Target, the Bacillus cereus group transcriptional regulator Spx: MINLYIKSSCQSSRKTVHFFNQNGIEYNVTKLQKDGISKTDLKKILFHTENGISDILTKNCFKDVEHMSTEEFYDFIVDNPTALRTPIILQASKLIVGFNEDEIRTFLPRRIKKIAIKRVLQLCV

Starting design, an 84-residue minibinder: SEEERRREAIEFYEKALAIIDKTETAKEKLKAMRELLEEIKSKDDKKLAEVFVEVVKVAAAYEFDPEDKKELREFIEEIIKLLQ

This is the structural model for those sequences.
Amino acid sequence: MINLYIKSSCQSSRKTVHFFNQNGIEYNVTKLQKDGISKTDLKKILFHTENGISDILTKNCFKDVEHMSTEEFYDFIVDNPTALRTPIILQASKLIVGFNEDEIRTFLPRRIKKIAIKRVLQLCV
Amino acid sequence: SEEERRREAIEFYEKALAIIDKTETAKEKLKAMRELLEEIKSKDDKKLAEVFVEVVKVAAAYEFDPEDKKELREFIEEIIKLLQ
Repeated sequence: MINLYIKSSCQSSRKTVHFFNQNGIEYNVTKLQKDGISKTDLKKILFHTENGISDILTKNCFKDVEHMSTEEFYDFIVDNPTALRTPIILQASKLIVGFNEDEIRTFLPRRIKKIAIKRVLQLCV
Repeated sequence: SEEERRREAIEFYEKALAIIDKTETAKEKLKAMRELLEEIKSKDDKKLAEVFVEVVKVAAAYEFDPEDKKELREFIEEIIKLLQ
């Protein structure tokens, strides 16, 4: 199951939702402004980052967190969920932050990939 | 000559197979596939260019685990078979 974390003011989030909807990709959505984010979800996301908090924190918040303990950081994000970069896409151990047209295609279900293959093969006939 | 276009198309798809076999990462593969597409676009074969755009989109969805690599190779091999 894909877990998608978005902000309403984020163009990259809108592009991601559009792509998933157009391709019939099932996902759970968390709207950060409306729903917030749990510490459980935040810990899972952070665990799968390559570079820790710098992968998921907006640049304008770096000064706010640079001296925080880990628990202080979790509390800060729970209280200020818009400090997260969006979209955040988590499926099992796979984490993608931001919108990238190539990387997002890796979320296509194998069923959709096979349909695309059949369509291309028909173009060759 | 249709036969010459078909033969040239097969050569490009063989290059695509070589990219799949020789590249070590999905990112490297996609970069090489896009470069091949630009070479195809420089030719006077609009059908091949249109089809290859779709081939690159399919390839972008595949990572490099053994199952994905096998399926992507089989896809390109089937294209070659259809052109023969």

The binder lies mainly along the target's C-terminal region. Binder V58 and F75 cover a hydrophobic stretch that includes target I117, while binder E67, D68 and E71 pair with target R110. Off to one side, binder L30 and R34 meet target D102. All structures and effects here come from computation rather than experiment.

## Positions 61 and 75

Q: What happens with A to K at position 61 and F to L at position 75? Binder A61 sits against target R105 and K113, hydrogen bonding to K113 through its backbone, and binder F75 covers target I117, V120 and L121.

A: This candidate is expected to be a much weaker binder than the start, and no reliable pose emerges. Lysine may clash with its positive neighbours, or leucine may cover too little of the hydrophobic patch.

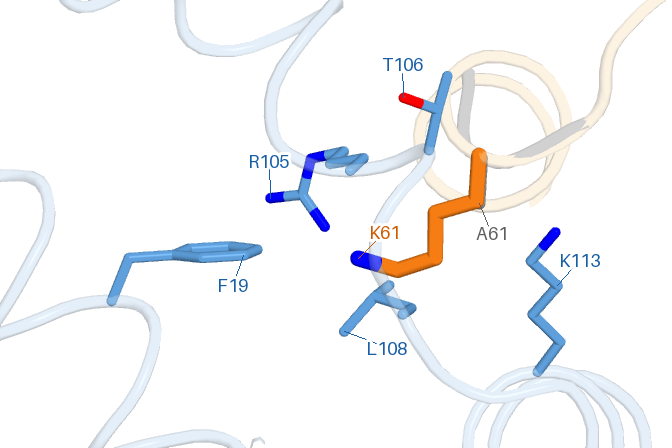
A to K at position 61, overlaid on the earlier pose near target R105 and K113, with the old side chain gray, the new one orange and target residues blue. Here and below, any dashes link polar atoms that lie close in one sampled model; the description keeps to bonds found in a majority of the models.

## Positions 64 and 79

Q: What about F to N at position 64 and I to K at position 79? Binder F64, in a loop, has no steady target contact, and I79, on helix 4, touches target C124.

A: The candidate is expected to be a stronger binder and becomes the running best, carrying both substitutions forward. N64 also makes no steady contact, while K79 hydrogen bonds to the backbone of target V120, L123 and V125. Binder Y13 and L48 now reach target V125, though binder K47 loses its bond to target L123. Lysine's amine plausibly suits the exposed carbonyls at the helix end, but neither substitution is tested alone.

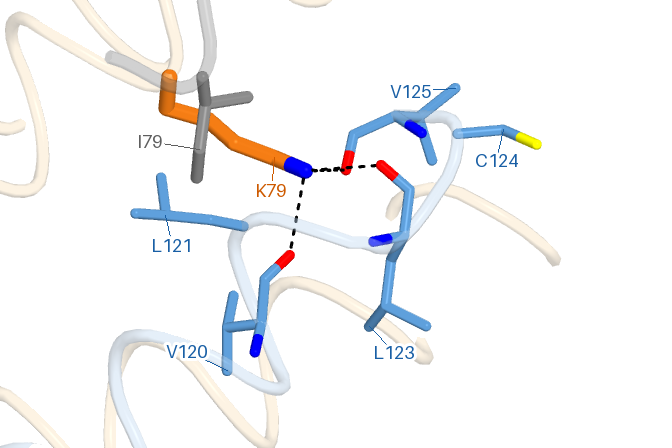
I to K at position 79, with target V120, L121 and L123 to V125.

## Position 54

Q: Does E to D at position 54 matter? Binder E54, on helix 3, only grazes target V120.

A: This is expected to be about as strong a binder as the running best, and is not kept. The shorter acid also grazes target V120, suggesting that its length matters little.

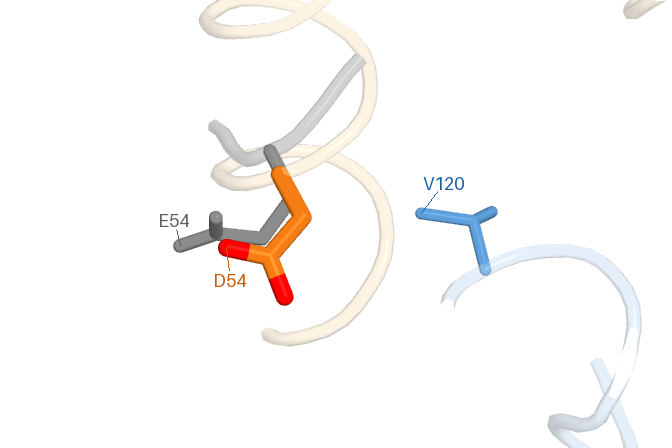
E to D at position 54, with target V120.

## Positions 62 and 68

Q: What follows from Y to M at position 62 and D to W at position 68? Binder Y62 rests on target K113 and I117, and binder D68 forms a salt bridge with target R110.

A: A much weaker binder is expected, with no dependable pose. Losing either the aromatic surface or the charge pair could be responsible.

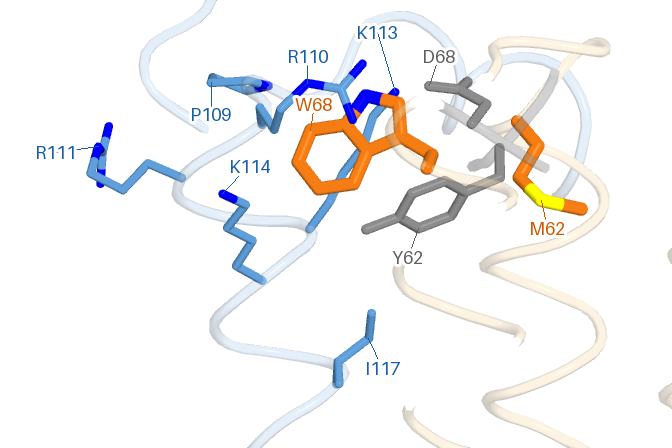
Y to M at position 62 and D to W at position 68, overlaid on the earlier pose near target R110, K113 and I117.

## Position 51

Q: How does V to K at position 51 fare? Binder V51, on helix 3, nestles against target L123 and V125.

A: It is expected to be a much weaker binder, and its placement is uncertain. The new charge may sit badly near binder K79, which contacts the same target residues.

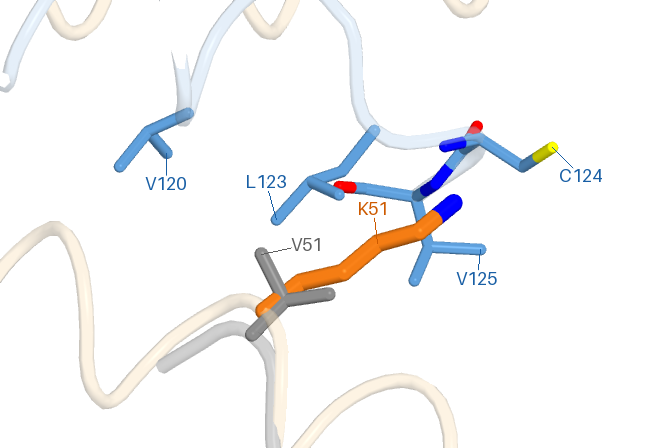
V to K at position 51, overlaid on the earlier pose near target L123 and V125.

## Positions 13 and 71

Q: What about Y to F at position 13 and E to R at position 71? Binder Y13 touches target V125 and hydrogen bonds to its backbone, while binder E71 pairs with target R110.

A: The pair is expected to give a much weaker binder, without a reliable pose. Phenylalanine lacks the hydrogen-bonding hydroxyl, and arginine would face a like charge. Either could hurt.

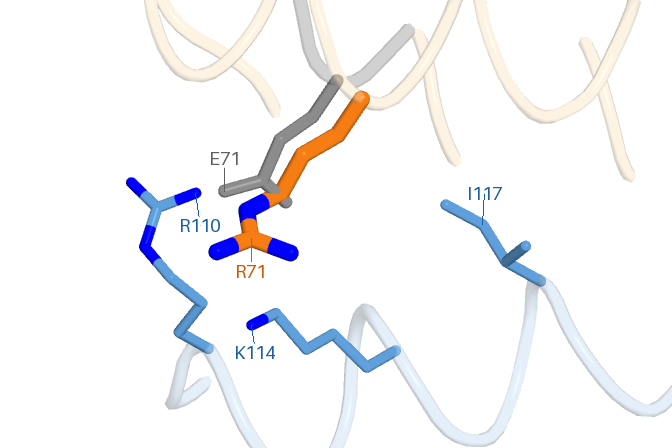
E to R at position 71, overlaid on the earlier pose near target R110, K114 and I117.

## Positions 34 and 67

Q: What comes of R to F at position 34 and E to V at position 67? Binder R34 forms a salt bridge with target D102, and binder E67 now only brushes target R110.

A: This candidate is expected to be a much weaker binder and finds no convincing placement. The lost salt bridge is a plausible cause, though valine may contribute.

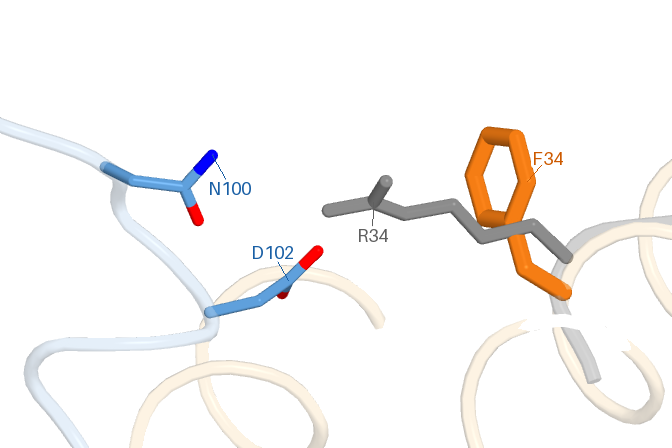
R to F at position 34, overlaid on the earlier pose near target N100 and D102.

## Positions 60 and 79

Q: What happens with A to G at position 60 and K to I at position 79? Binder A60 touches target D102, and binder K79 bonds to the backbone of target V120, L123 and V125.

A: A weaker binder than the running best is expected. G60 hardly reaches the target, and I79 returns to target C124. Binder K47 regains its bond, but binder Y13 and L48 let go of target V125. This fits a role for lysine in holding the target's tail, although glycine could also loosen helix 3.

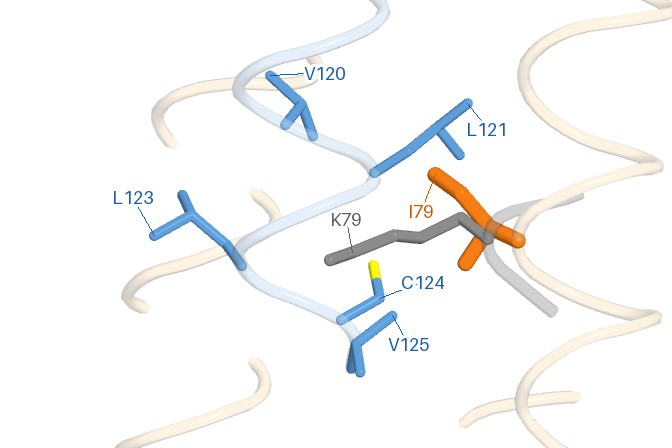
K to I at position 79, with target V120, L121 and L123 to V125.

## Positions 13 and 60

Q: How do Y to I at position 13 and A to V at position 60 fare? Binder Y13 hydrogen bonds to target V125, and binder A60 lies against target D102.

A: The result is expected to be a much weaker binder, with no trustworthy pose. Isoleucine's side chain cannot hydrogen bond, and valine may crowd the aspartate.

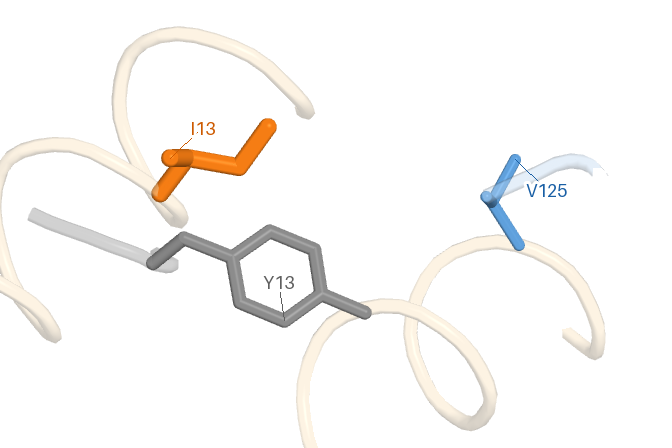
Y to I at position 13, overlaid on the earlier pose near target V125.

## Positions 51 and 79

Q: What if V to K at position 51 comes with K to I at position 79? Binder V51 touches target L123 and V125, whose backbone binder K79 engages.

A: The combination is expected to be a weaker binder, though by less than with K51 alone. K51 touches target L123 and C124, I79 touches target C124, and binder Y13 and L48 lose target V125. The milder loss suggests that two lysines here interfere with each other.

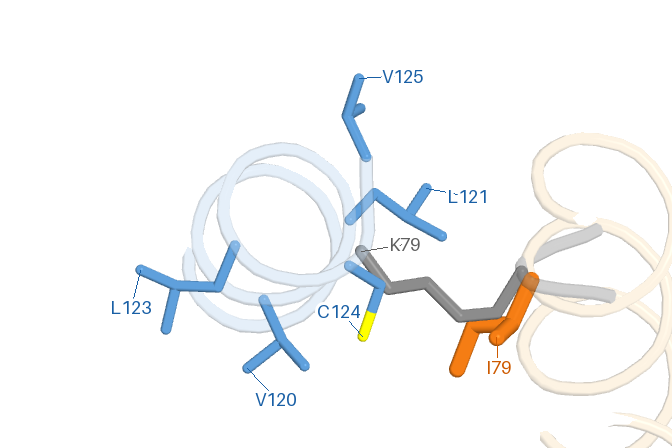
K to I at position 79, with target V120, L121 and L123 to V125.

## Position 57

Q: What does K to L at position 57 do? Binder K57, on helix 3, lies against target R105, close to its like charge.

A: This is expected to be a much weaker binder, and no reliable pose is found. Leucine removes the apparent repulsion, so the contacts do not explain the loss.

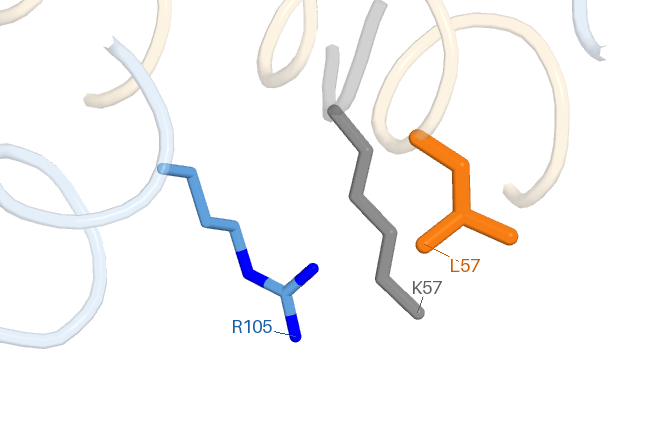
K to L at position 57, with target R105.

## Positions 58 and 79

Q: What about V to R at position 58 and K to W at position 79? Binder V58 sits on target A116 and I117, while binder K79 bonds to the backbone of the target's tail.

A: A much weaker binder is expected, its pose unresolved. Arginine puts a large charged group on a hydrophobic patch, and tryptophan probably cannot reproduce lysine's bonds. Their separate effects are unknown.

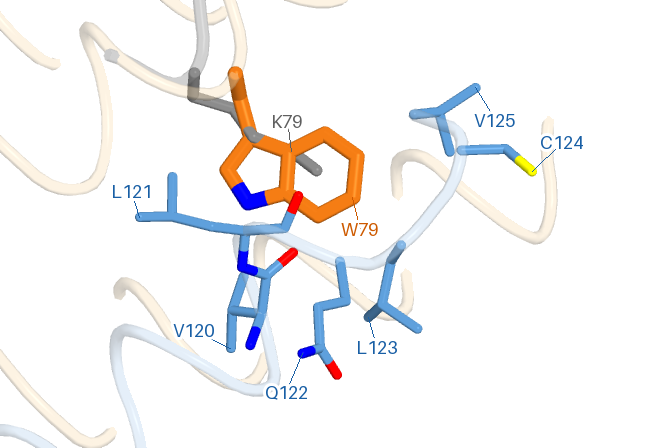
K to W at position 79, overlaid on the earlier pose near target V120 to V125.

## Position 30

Q: How does L to Y at position 30 fare? Binder L30, on helix 2, touches target D102.

A: The candidate is expected to be a stronger binder and becomes the running best, so Y30 is carried forward. Tyrosine spreads across target N100, D102 and E103 and hydrogen bonds to N100. A broad ring with a polar tip probably suits this polar surface better than leucine does.

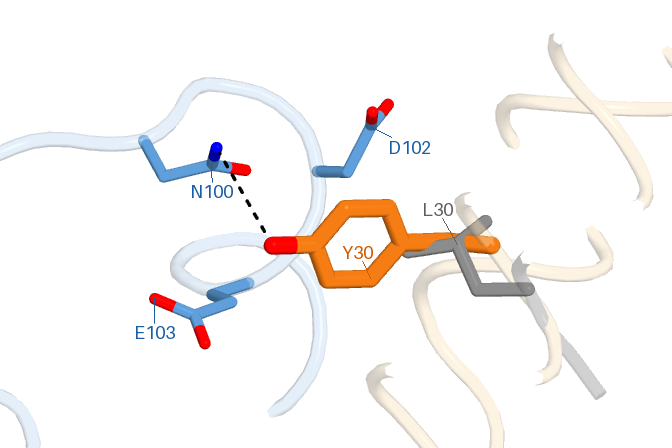
L to Y at position 30, with target N100, D102 and E103.

## Positions 78 and 79

Q: What follows from E to D at position 78 and K to R at position 79? Both binder residues touch target L121, and K79 bonds to the backbone of target V120, L123 and V125.

A: Although the charges are preserved, this is expected to be a much weaker binder. D78 scarcely reaches target L121, and R79 keeps the bonds to target L123 and V125 but not V120. Binder E54 gains a salt bridge with target R119. Side-chain length and shape seem to matter at one or both positions.

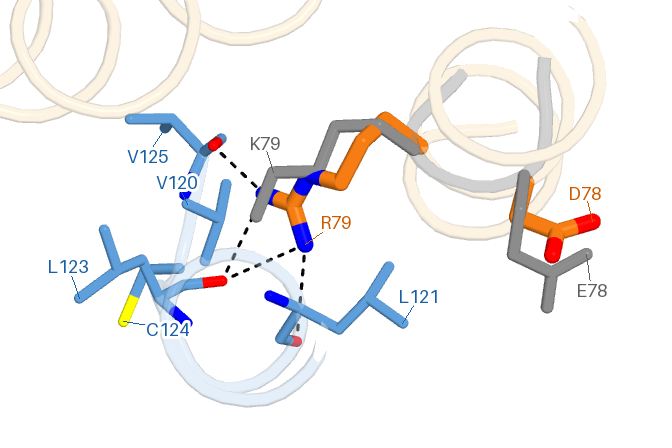
E to D at position 78 and K to R at position 79, with target V120, L121 and L123 to V125.

## Position 61

Q: What does A to S at position 61 do? Binder A61 fits against target R105 and K113, with a backbone hydrogen bond to K113.

A: It is expected to be a much weaker binder. Serine keeps those contacts, but binder Y13 shifts from target V125 to L121, and binder Y30 moves its hydrogen bond from target N100 to D102. A hydroxyl in this snug site may unsettle the wider fit.

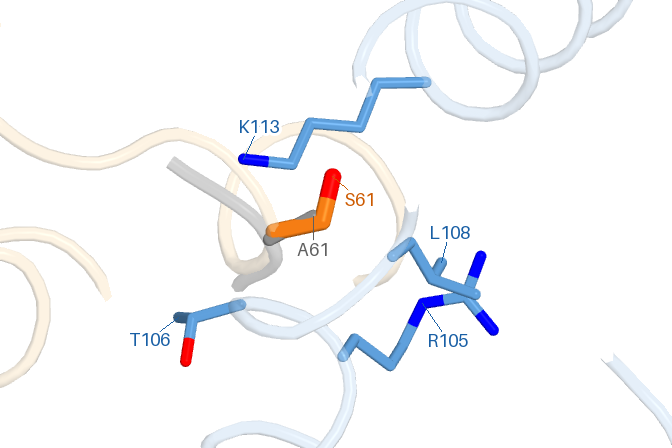
A to S at position 61, with target R105, T106, L108 and K113.

## Positions 27 and 83

Q: What about K to F at position 27 and L to F at position 83? Binder K27 skims target E103, and binder L83 touches target V125.

A: The candidate is expected to be a much weaker binder, with no dependable placement. Position 27 loses a positive charge near an acid, and a ring at position 83 might crowd the target's tail.

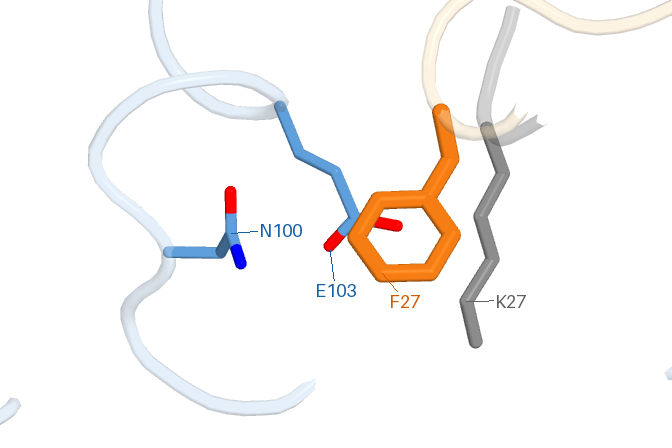
K to F at position 27, overlaid on the earlier pose near target N100 and E103.

## Position 57

Q: How does K to E at position 57 fare? Binder K57 rests against the likewise positive target R105.

A: A weaker binder is expected, even though E57 forms a salt bridge with target R105. Binder Y30 also gains a hydrogen bond to target E103, and binder E54 pairs with target R119. These contacts leave the loss unexplained.

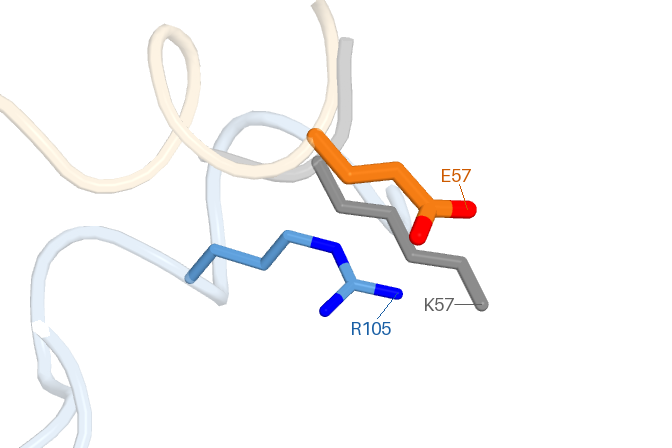
K to E at position 57, with target R105.

## Positions 60 and 61

Q: What happens with A to I at position 60 and A to D at position 61? Binder A60 touches target D102, and binder A61 touches target R105 and K113.

A: Together they are expected to give a much weaker binder. Both keep their contacts, and D61 adds a salt bridge with target R105. However, binder K57 leaves target R105, and binder Y30 loses its bond to target N100. The larger side chains may disturb a close fit.

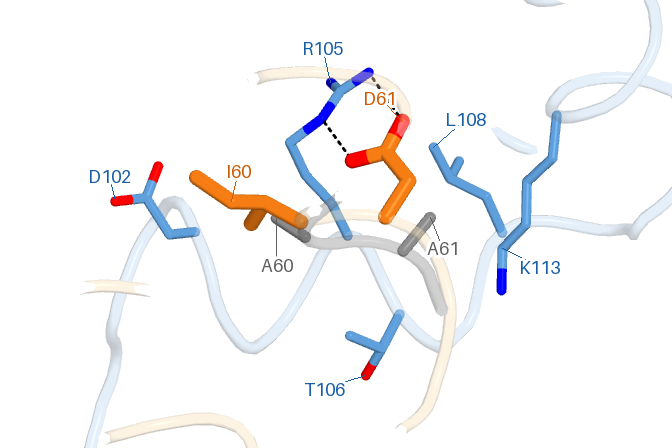
A to I at position 60 and A to D at position 61, with target D102, R105 and K113.

## Position 13

Q: What does Y to I at position 13 do alone? Binder Y13, on helix 1, touches target V125 and hydrogen bonds to its backbone.

A: This is expected to be a much weaker binder, with no reliable pose. Tyrosine's reach and hydroxyl probably help secure the target's tail, which fits the earlier candidates lacking it.

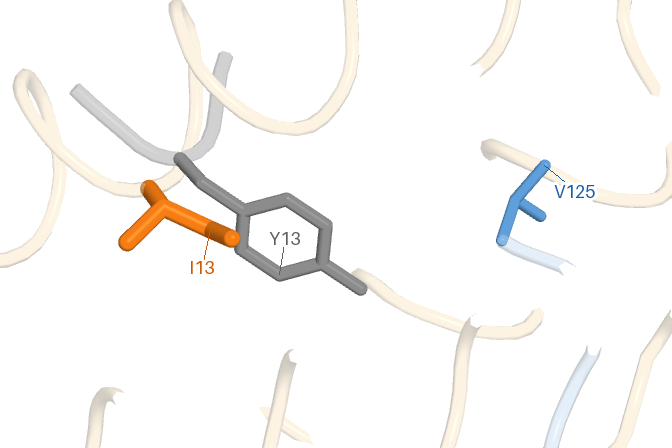
Y to I at position 13, overlaid on the earlier pose near target V125.

## The overall best design

The best design carries L to Y at position 30, F to N at position 64 and I to K at position 79. It is expected to be a much stronger binder than the start, and its interface is predicted with confidence.

Its sequence: SEEERRREAIEFYEKALAIIDKTETAKEKYKAMRELLEEIKSKDDKKLAEVFVEVVKVAAAYENDPEDKKELREFIEEKIKLLQ

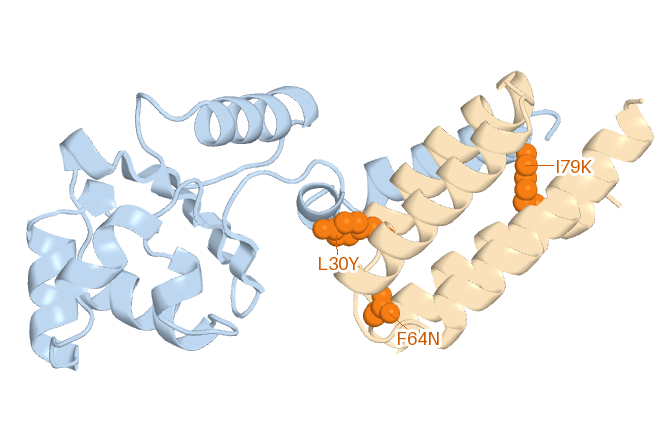
The final complex, with the target pale blue, the binder pale orange and side chains that differ from the start as orange spheres.

## What this target wants

The predictions favor holding the target at both ends of the site. At its tail, they favor binder K79 for backbone hydrogen bonds, with Y13 and a nonpolar V51 beside target V125. At the polar patch around target N100 and D102, they favor binder Y30. Between these, small binder A61 and binder K57 are preferred beside target R105.

The best model also keeps hydrophobic binder V58, Y62 and F75 over target I117, acidic binder D68 and E71 facing target R110, binder R34 facing target D102, and small binder A60. These were changed only in pairs, so their individual importance is less certain.

The predictions disfavor larger or polar side chains at binder position 61, adding lysine at position 51 and replacing Y13. They also caution against judging by charge pairing alone, since candidates with new salt bridges to target R105 are still expected to be weaker binders.